# Reading a nanobody's interface with a DUF6916 protein

The surface this nanobody covers lies on a DUF6916 domain-containing protein from an Acidobacteriota bacterium. It takes in a helical stretch near the N terminus and a loop from later in the chain, mixing hydrophobic side chains with acidic ones.

Target sequence: MLDQLTIETFEPLVGTTFWLHTQDETGRRKIQLRLERAAKVMESEAAHLPRNPFSLYFLGPGSIYLEQKIYHLTQEDAFPEGLDIFLVPISKEANGYQYEAVFV

Starting nanobody: QVQLQESGGGLVQAGGSLRLSCAASGSTSGFYIMGWYRQAPGKEREFVAAIFSGGSTRYADSVKGRFTISRDNAKNTVYLQMNSLKPEDTAVYYCAVLLREHPFGMYWGQGTQVTVSS

The two are predicted to dock like this:
Amino acid sequence: MLDQLTIETFEPLVGTTFWLHTQDETGRRKIQLRLERAAKVMESEAAHLPRNPFSLYFLGPGSIYLEQKIYHLTQEDAFPEGLDIFLVPISKEANGYQYEAVFV
Amino acid sequence: QVQLQESGGGLVQAGGSLRLSCAASGSTSGFYIMGWYRQAPGKEREFVAAIFSGGSTRYADSVKGRFTISRDNAKNTVYLQMNSLKPEDTAVYYCAVLLREHPFGMYWGQGTQVTVSS
Repeated sequence: MLDQLTIETFEPLVGTTFWLHTQDETGRRKIQLRLERAAKVMESEAAHLPRNPFSLYFLGPGSIYLEQKIYHLTQEDAFPEGLDIFLVPISKEANGYQYEAVFV
Repeated sequence: QVQLQESGGGLVQAGGSLRLSCAASGSTSGFYIMGWYRQAPGKEREFVAAIFSGGSTRYADSVKGRFTISRDNAKNTVYLQMNSLKPEDTAVYYCAVLLREHPFGMYWGQGTQVTVSS
């Protein structure tokens, strides 16, 4: 299932909005993430893996910090039912927090 | 089983045009994504263009304004109109789809060669 996904599934989605679904004290929340980039991992690291590994980079709002965790993300065009994706915060930038999802 | 049949490749002079077609069969619920990718000799496969089930389109920066993706839902066929071709567009072009009933990975065609001479 998730292990069958490849970078090519996400390349057409670069620049589009993903919605992160979470819950806080006030109820269910949706947080907008922009898929900023999809990038392959170095080929030498991929030689023994069942698929070529890749990373997705998301930009989220600077007002909300998302801890390292599995989140449910939807995308209107390709994943309306969603995917459960492990996100890792990697930086804070002027326009928000950046997160990485690694697919191995 | 999903089957993808590409056609329309060939040799063309720089500045010329080609139209690629990809006929898809075997889907029961249609596609989230229908797209084109290409691989030049010695390079990694790269995204070219995609059309989504809702009709919106996406393009790689290198082809914007020159290539147009479209589809015929009745025929389950996607097209890539390639205008103002450059030698850099030389590659094997692959059709790929993301199925609605099985969105776990792309299904790929066998590819069609496009060669743009200078």

Nanobody residues are numbered sequentially along the chain, without an antibody numbering scheme. At the start, binder framework residues Y37, F47 and W108 lie along target E8, E11 and P12. CDR1 meets the target's D77–P80 loop, CDR2 spans P12 to V14 and D77, and CDR3 reaches M1, L5, T9, A78 and F79.

Every structure and outcome here comes from computation, and no affinity has been measured. Each design is compared with the baseline, the best design up to that point.

## 1. P103M

Is P103M likely to strengthen binding? No, it is probably neutral, and the baseline stays. In CDR3, proline only grazes target L5 and F79. Methionine adds a brush with A78, while binder L98 loses target T9. The longer side chain seems to find little to grip.

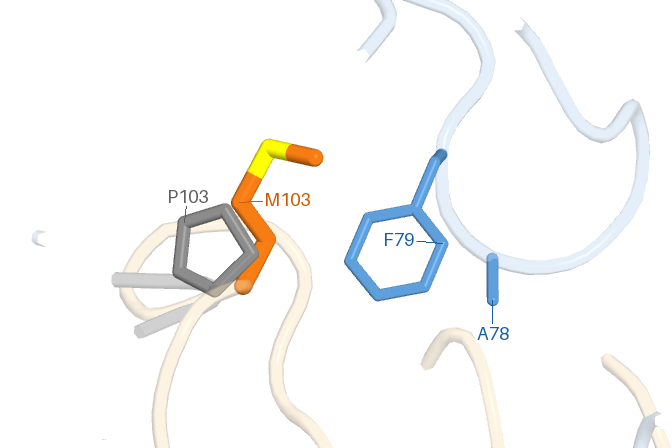
P103M beside target A78 and F79, with the old side chain in gray, the new one in orange and target residues in blue. Only one of the repeated predictions is pictured each time, with dashes for its possible hydrogen bonds; the discussion ignores those that don't recur across predictions.

## 2. F52L

What is the verdict on F52L? It is predicted to be beneficial, and it becomes the baseline. Phenylalanine in CDR2 rests against target P12, L13 and D77. Leucine gives up P12, but binder S53 and G54 gain hydrogen bonds to D77. A smaller side chain that is still hydrophobic may let CDR2 settle more comfortably against the target loop.

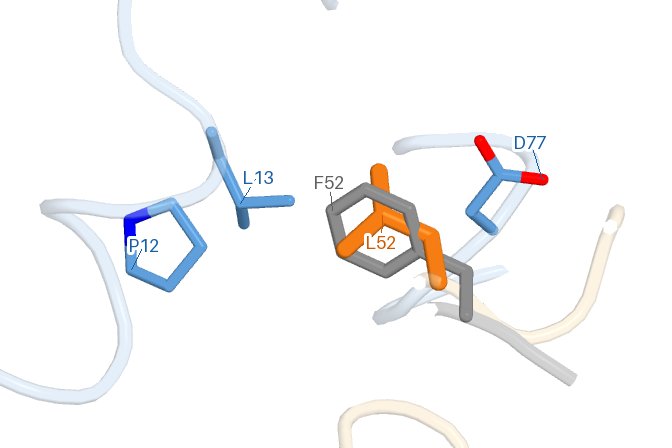
F52L with target P12, L13 and D77.

## 3. Y32R and H102S

How would you describe the joint impact of Y32R and H102S? Positive, most likely, and both are carried forward. In CDR1, arginine keeps tyrosine's contacts with target A78 and P80, drops D77 and forms a salt bridge with E81. Binder S53 also gains a hydrogen bond to D77, and M106 reaches target E8.

Position 102 in CDR3 has no steady contact before or after. A positive charge beside an acidic loop is an appealing explanation, but we cannot divide the credit between the edits.

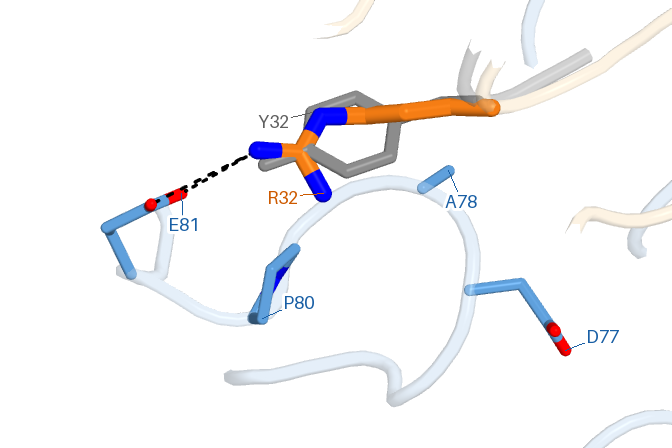
Y32R with target D77, A78, P80 and E81.

## 4. F104L and M106W

Which way do F104L and M106W shift affinity? Downward, by prediction, so neither is kept. Both sit in CDR3. Leucine retains phenylalanine's contacts with target M1 and L5 and adds Q4. Tryptophan retains methionine's E8 and T9, reaches P12 and hydrogen bonds to T9, while binder L98 loses T9. Touching more of the target evidently need not mean fitting it better, though either edit could be responsible.

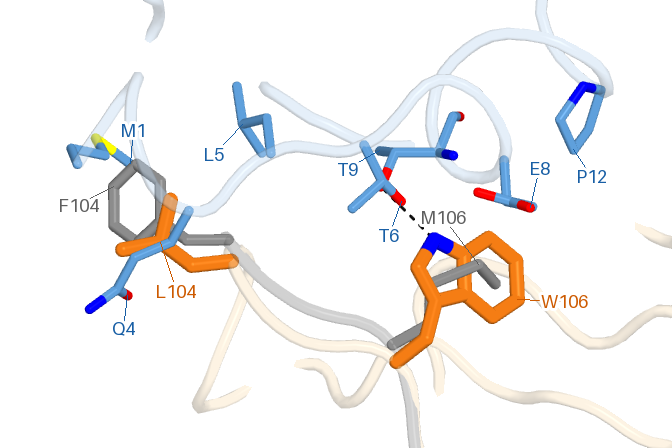
F104L and M106W with target M1, Q4, L5, T6, E8, T9 and P12.

## 5. L98F

Would you call L98F a gain, a loss or neutral? It is a predicted loss and is dropped. Leucine in CDR3 lies against target T9 and A78. Phenylalanine keeps both and adds F79, and binder R32 gains a hydrogen bond to the A78 backbone. These contacts do not explain the decline, though the ring may be too bulky here.

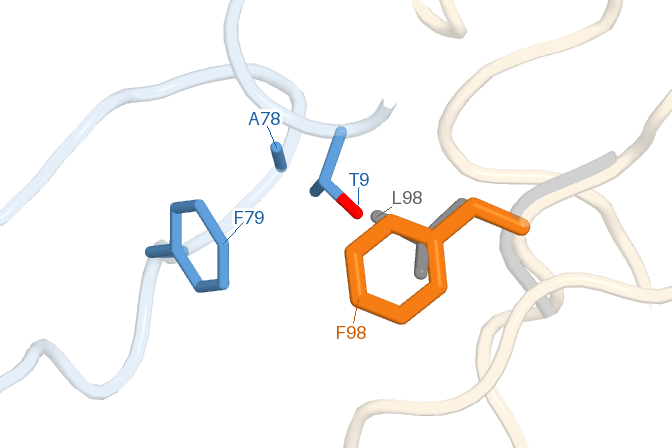
L98F with target T9, A78 and F79.

## 6. A50L

Does A50L reduce binding? Yes, the predicted reduction is large, and alanine stays. Its methyl group in CDR2 sits against target P12. With leucine, the binder cannot be placed reliably, so there are no new contacts to read. A plausible inference is that this spot has room only for a small side chain.

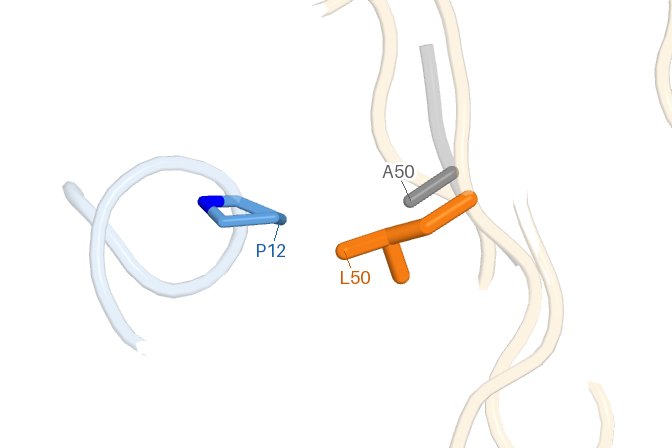
A50L with target P12.

## 7. S53H and R58E

Are S53H and R58E likely to strengthen binding? No, they probably weaken it greatly, and both are discarded. In CDR2, serine hydrogen bonds to the side chain and backbone of target D77, whereas histidine merely leans on it. Arginine's hydrogen bond to the target's V14 backbone gives way to glutamate touching P12. Lost hydrogen bonds and added negative charge near an acidic surface are both suspects.

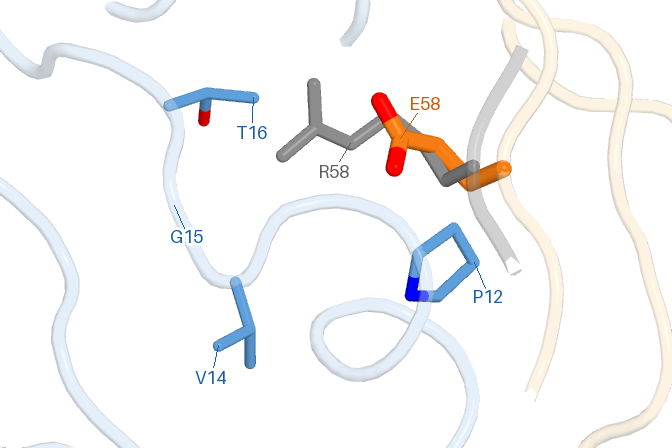
R58E with target P12, V14, G15 and T16.

## 8. I33P

What is the verdict on I33P? It is predicted to be strongly detrimental, so isoleucine remains. This CDR1 residue bridges target P12 and A78, while proline touches only D77. Binder R32 loses A78, P80 and its salt bridge with E81. New contacts from binder S53 and R100 to the target loop apparently cannot compensate. Proline's constrained backbone may reshape CDR1.

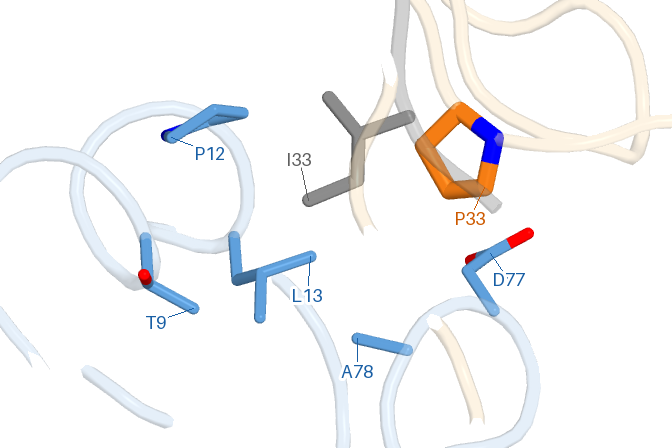
I33P with target T9, P12, L13, D77 and A78.

## 9. M106T

How would you describe the impact of M106T? Very negative, most likely, and the baseline holds. Methionine lies along target E8 and T9, whereas threonine offers just a hydrogen bond to T9. A short polar side chain seems a poor replacement for a longer hydrophobic one that covers the helix surface.

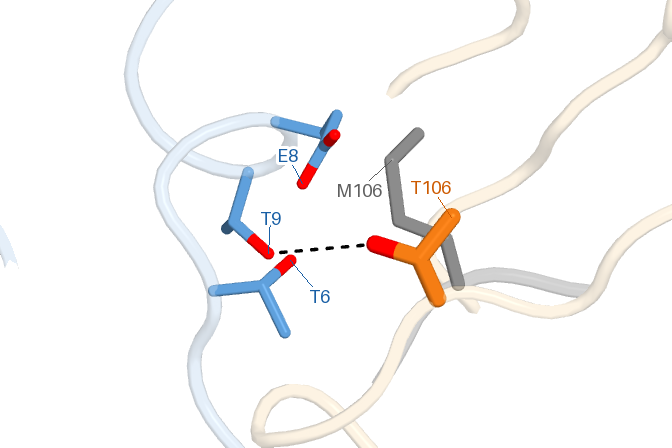
M106T with target T6, E8 and T9.

## 10. L52S and P103G

In which direction do L52S and P103G move affinity? It likely drops steeply, and neither is kept. In the baseline, leucine contacts target L13 and D77, and proline skims L5, A78 and F79. The variant yields no trustworthy binding arrangement. Serine removes hydrophobic surface and glycine loosens CDR3, but this design alone cannot tell us which matters.

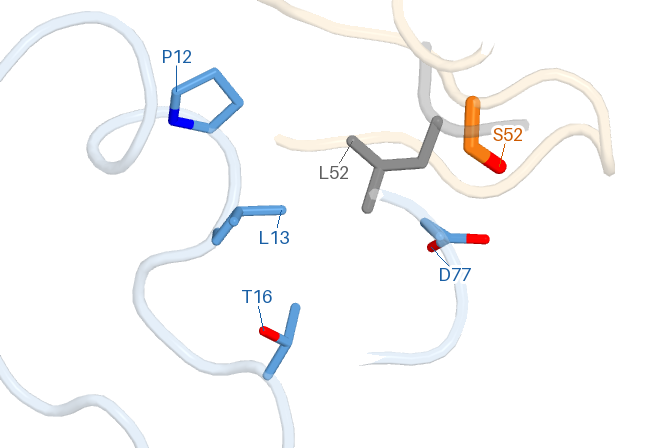
L52S with target P12, L13, T16 and D77.

## 11. R58Y

Is R58Y a gain, a loss or neutral? It is a large predicted loss, so arginine stays. Tyrosine rests on target T16 and forfeits the hydrogen bond to the V14 backbone. Glutamate lost that bond in design 7 too, which suggests that arginine's long reach and hydrogen bond donors suit this site.

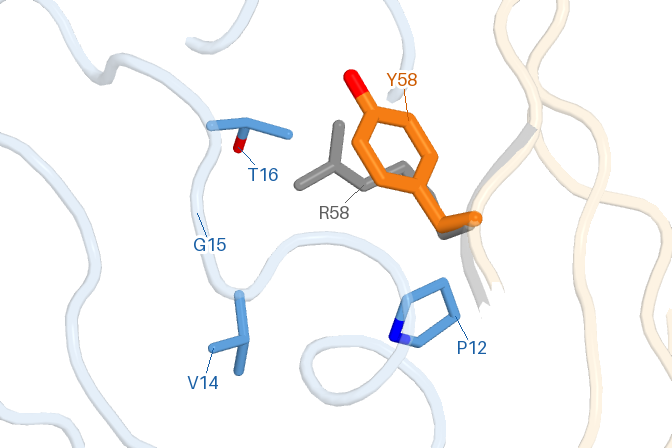
R58Y with target P12, V14, G15 and T16.

## 12. L52P and F104Y

Do L52P and F104Y reduce binding? Yes, sharply in the prediction, and both are dropped. Proline keeps target D77 but loses L13, while binder I33 loses P12 and S53 loses its hydrogen bonds to D77. Tyrosine keeps phenylalanine's M1 and L5 and adds target L83. The visible losses cluster around CDR2, although the tyrosine is not thereby cleared.

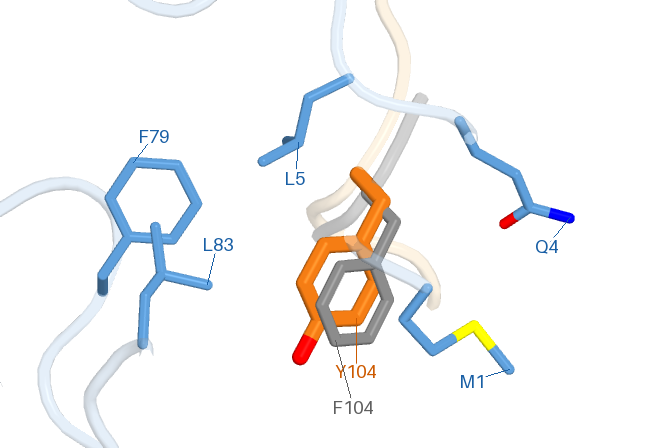
F104Y with target M1, Q4, L5, F79 and L83.

## 13. P103G

Is P103G alone likely to strengthen binding? No, it is probably neutral, and it is not adopted. Proline's faint contacts disappear, binder F104 gains target F79, and L98 loses T9. With methionine also tolerated, position 103 appears to contribute little. Suspicion for design 10 therefore shifts toward L52S.

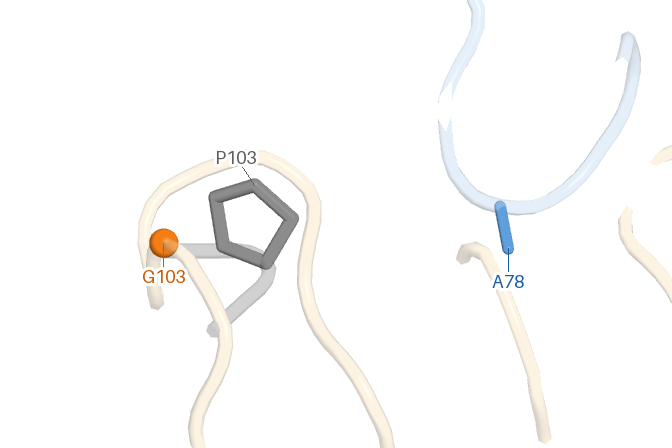
P103G with target A78.

## 14. L52F

What is the verdict on L52F? It is predicted to be detrimental, so leucine stays. Phenylalanine regains target P12 alongside L13 and D77, but binder S53 and G54 lose their hydrogen bonds to D77. This mirrors design 2 and supports the idea that the ring hinders the seating of CDR2.

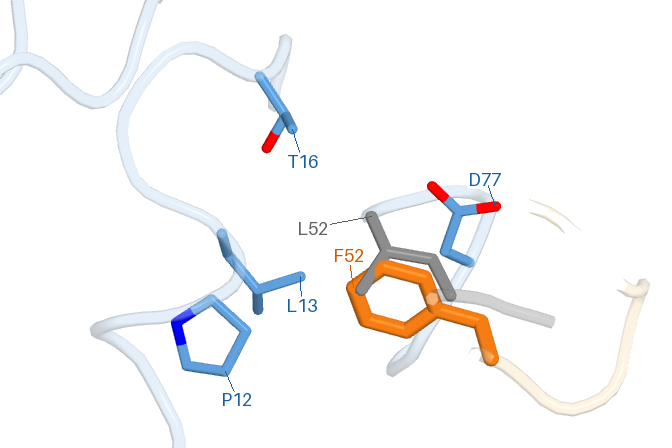
L52F with target P12, L13, T16 and D77.

## 15. G105H

How would you describe the impact of G105H? Positive, most likely, and it joins the baseline. Glycine in CDR3 just brushes target Q4, and histidine has no steady contact. Binder R32 gains a hydrogen bond to the A78 backbone but loses P80, and L98 loses T9. The contacts offer no clear explanation, though replacing a flexible glycine might steady the loop.

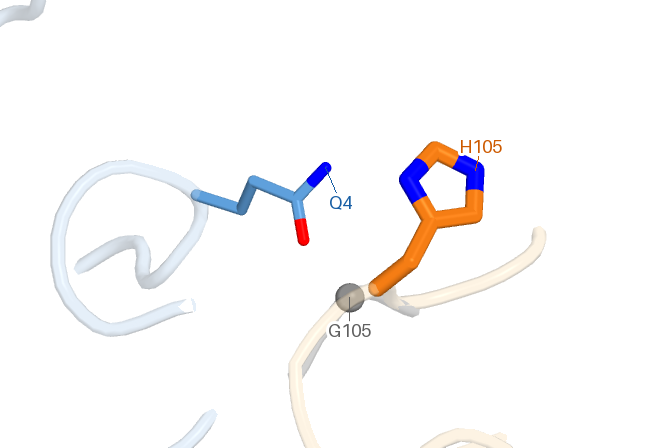
G105H with target Q4.

## 16. S53A

Which way does S53A shift affinity? Neither way, as predicted affinity is about unchanged, and serine is retained. Alanine still touches target D77 but cannot make serine's hydrogen bonds. Those bonds thus look dispensable, and the benefit of L52 may owe more to overall fit than to the S53 hydroxyl.

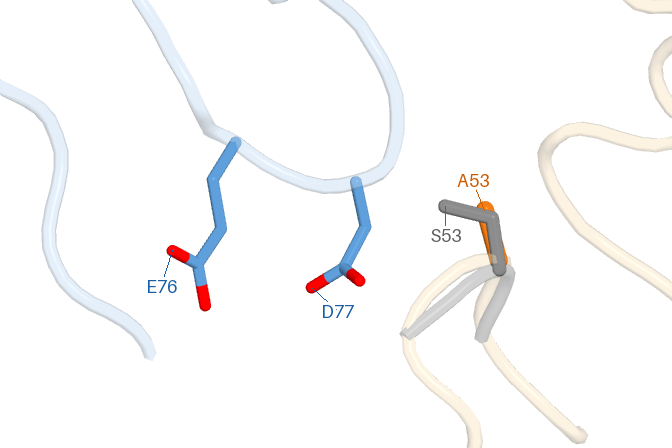
S53A with target E76 and D77.

## 17. L52S

Is L52S alone a gain, a loss or neutral? It is a large predicted loss and is dropped. Serine touches and hydrogen bonds to target D77 but gives up leucine's contact with L13. Binder I33 also loses L13, and S53 loses its bonds to D77. Gains by binder R32, L98 and F104 do not rescue the design, suggesting that hydrophobic cover over L13 matters.

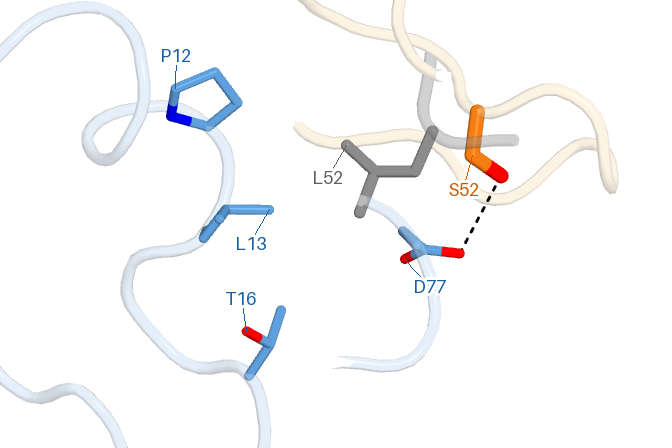
L52S with target P12, L13, T16 and D77.

## 18. L52V and P103T

Do L52V and P103T reduce binding? Yes, they are predicted to, and neither is kept. Valine holds target D77 but no longer reaches L13, while threonine grazes only F79. Among other shifts, binder R32 and S53 lose hydrogen bonds to the target backbone. Given the earlier tolerance at 103, valine's shorter reach is the likelier cause, though it is not tested alone.

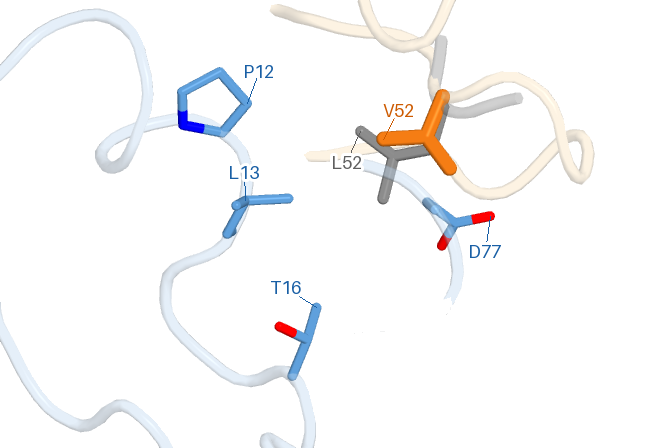
L52V with target P12, L13, T16 and D77.

## 19. M106L

Is M106L likely to strengthen binding? No, it is probably neutral, and methionine stays. Leucine keeps target E8 and lets go of T9. Set beside threonine, which lost E8, this suggests that a medium-sized hydrophobic side chain against E8 is enough.

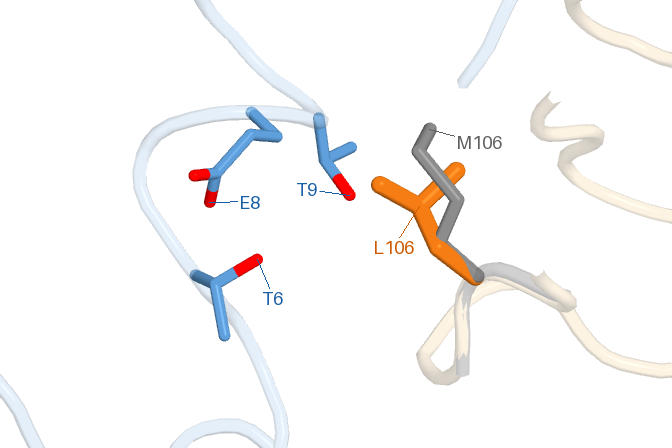
M106L with target T6, E8 and T9.

## What this target wants

The best design is number 15, carrying Y32R, F52L, H102S and G105H. Its modelled interface is confident, and it is predicted to bind far better than the start.

Final nanobody: QVQLQESGGGLVQAGGSLRLSCAASGSTSGFRIMGWYRQAPGKEREFVAAILSGGSTRYADSVKGRFTISRDNAKNTVYLQMNSLKPEDTAVYYCAVLLRESPFHMYWGQGTQVTVSS

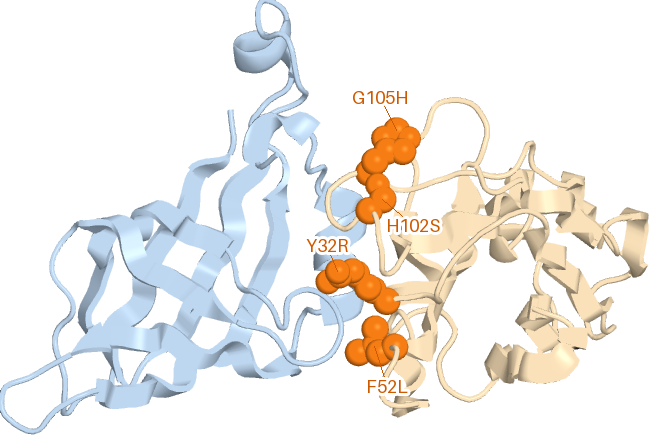
The whole final complex, with the target in pale blue, the binder in pale orange and side chains that differ from the start as orange spheres.

The predictions favor a close hydrophobic fit around target P12 and L13: a small residue at binder position 50, isoleucine at 33 and leucine at 52. They also favor arginine at 58 for the target's V14 backbone. Binder R32 pairs with target E81, although its benefit is seen only together with H102S.

In CDR3, the predictions favor leucine over phenylalanine at 98, methionine or leucine at 106, and histidine over glycine at 105. Binder F104 covers target M1, L2, L5 and L83, but is never edited alone. Also untested are the binder's framework contacts: Y37, R45 and W108 with target E8, F47 with E11 and P12, and E44 with K40. Binder position 103 is permissive, and 53 accepts alanine.

The predictions argue against added bulk at binder positions 50 and 98, proline at 33, tyrosine at 58, a ring at 52, and short polar side chains at 52 or 106. On this surface, they reward side chains of a fitting size more consistently than extra contacts.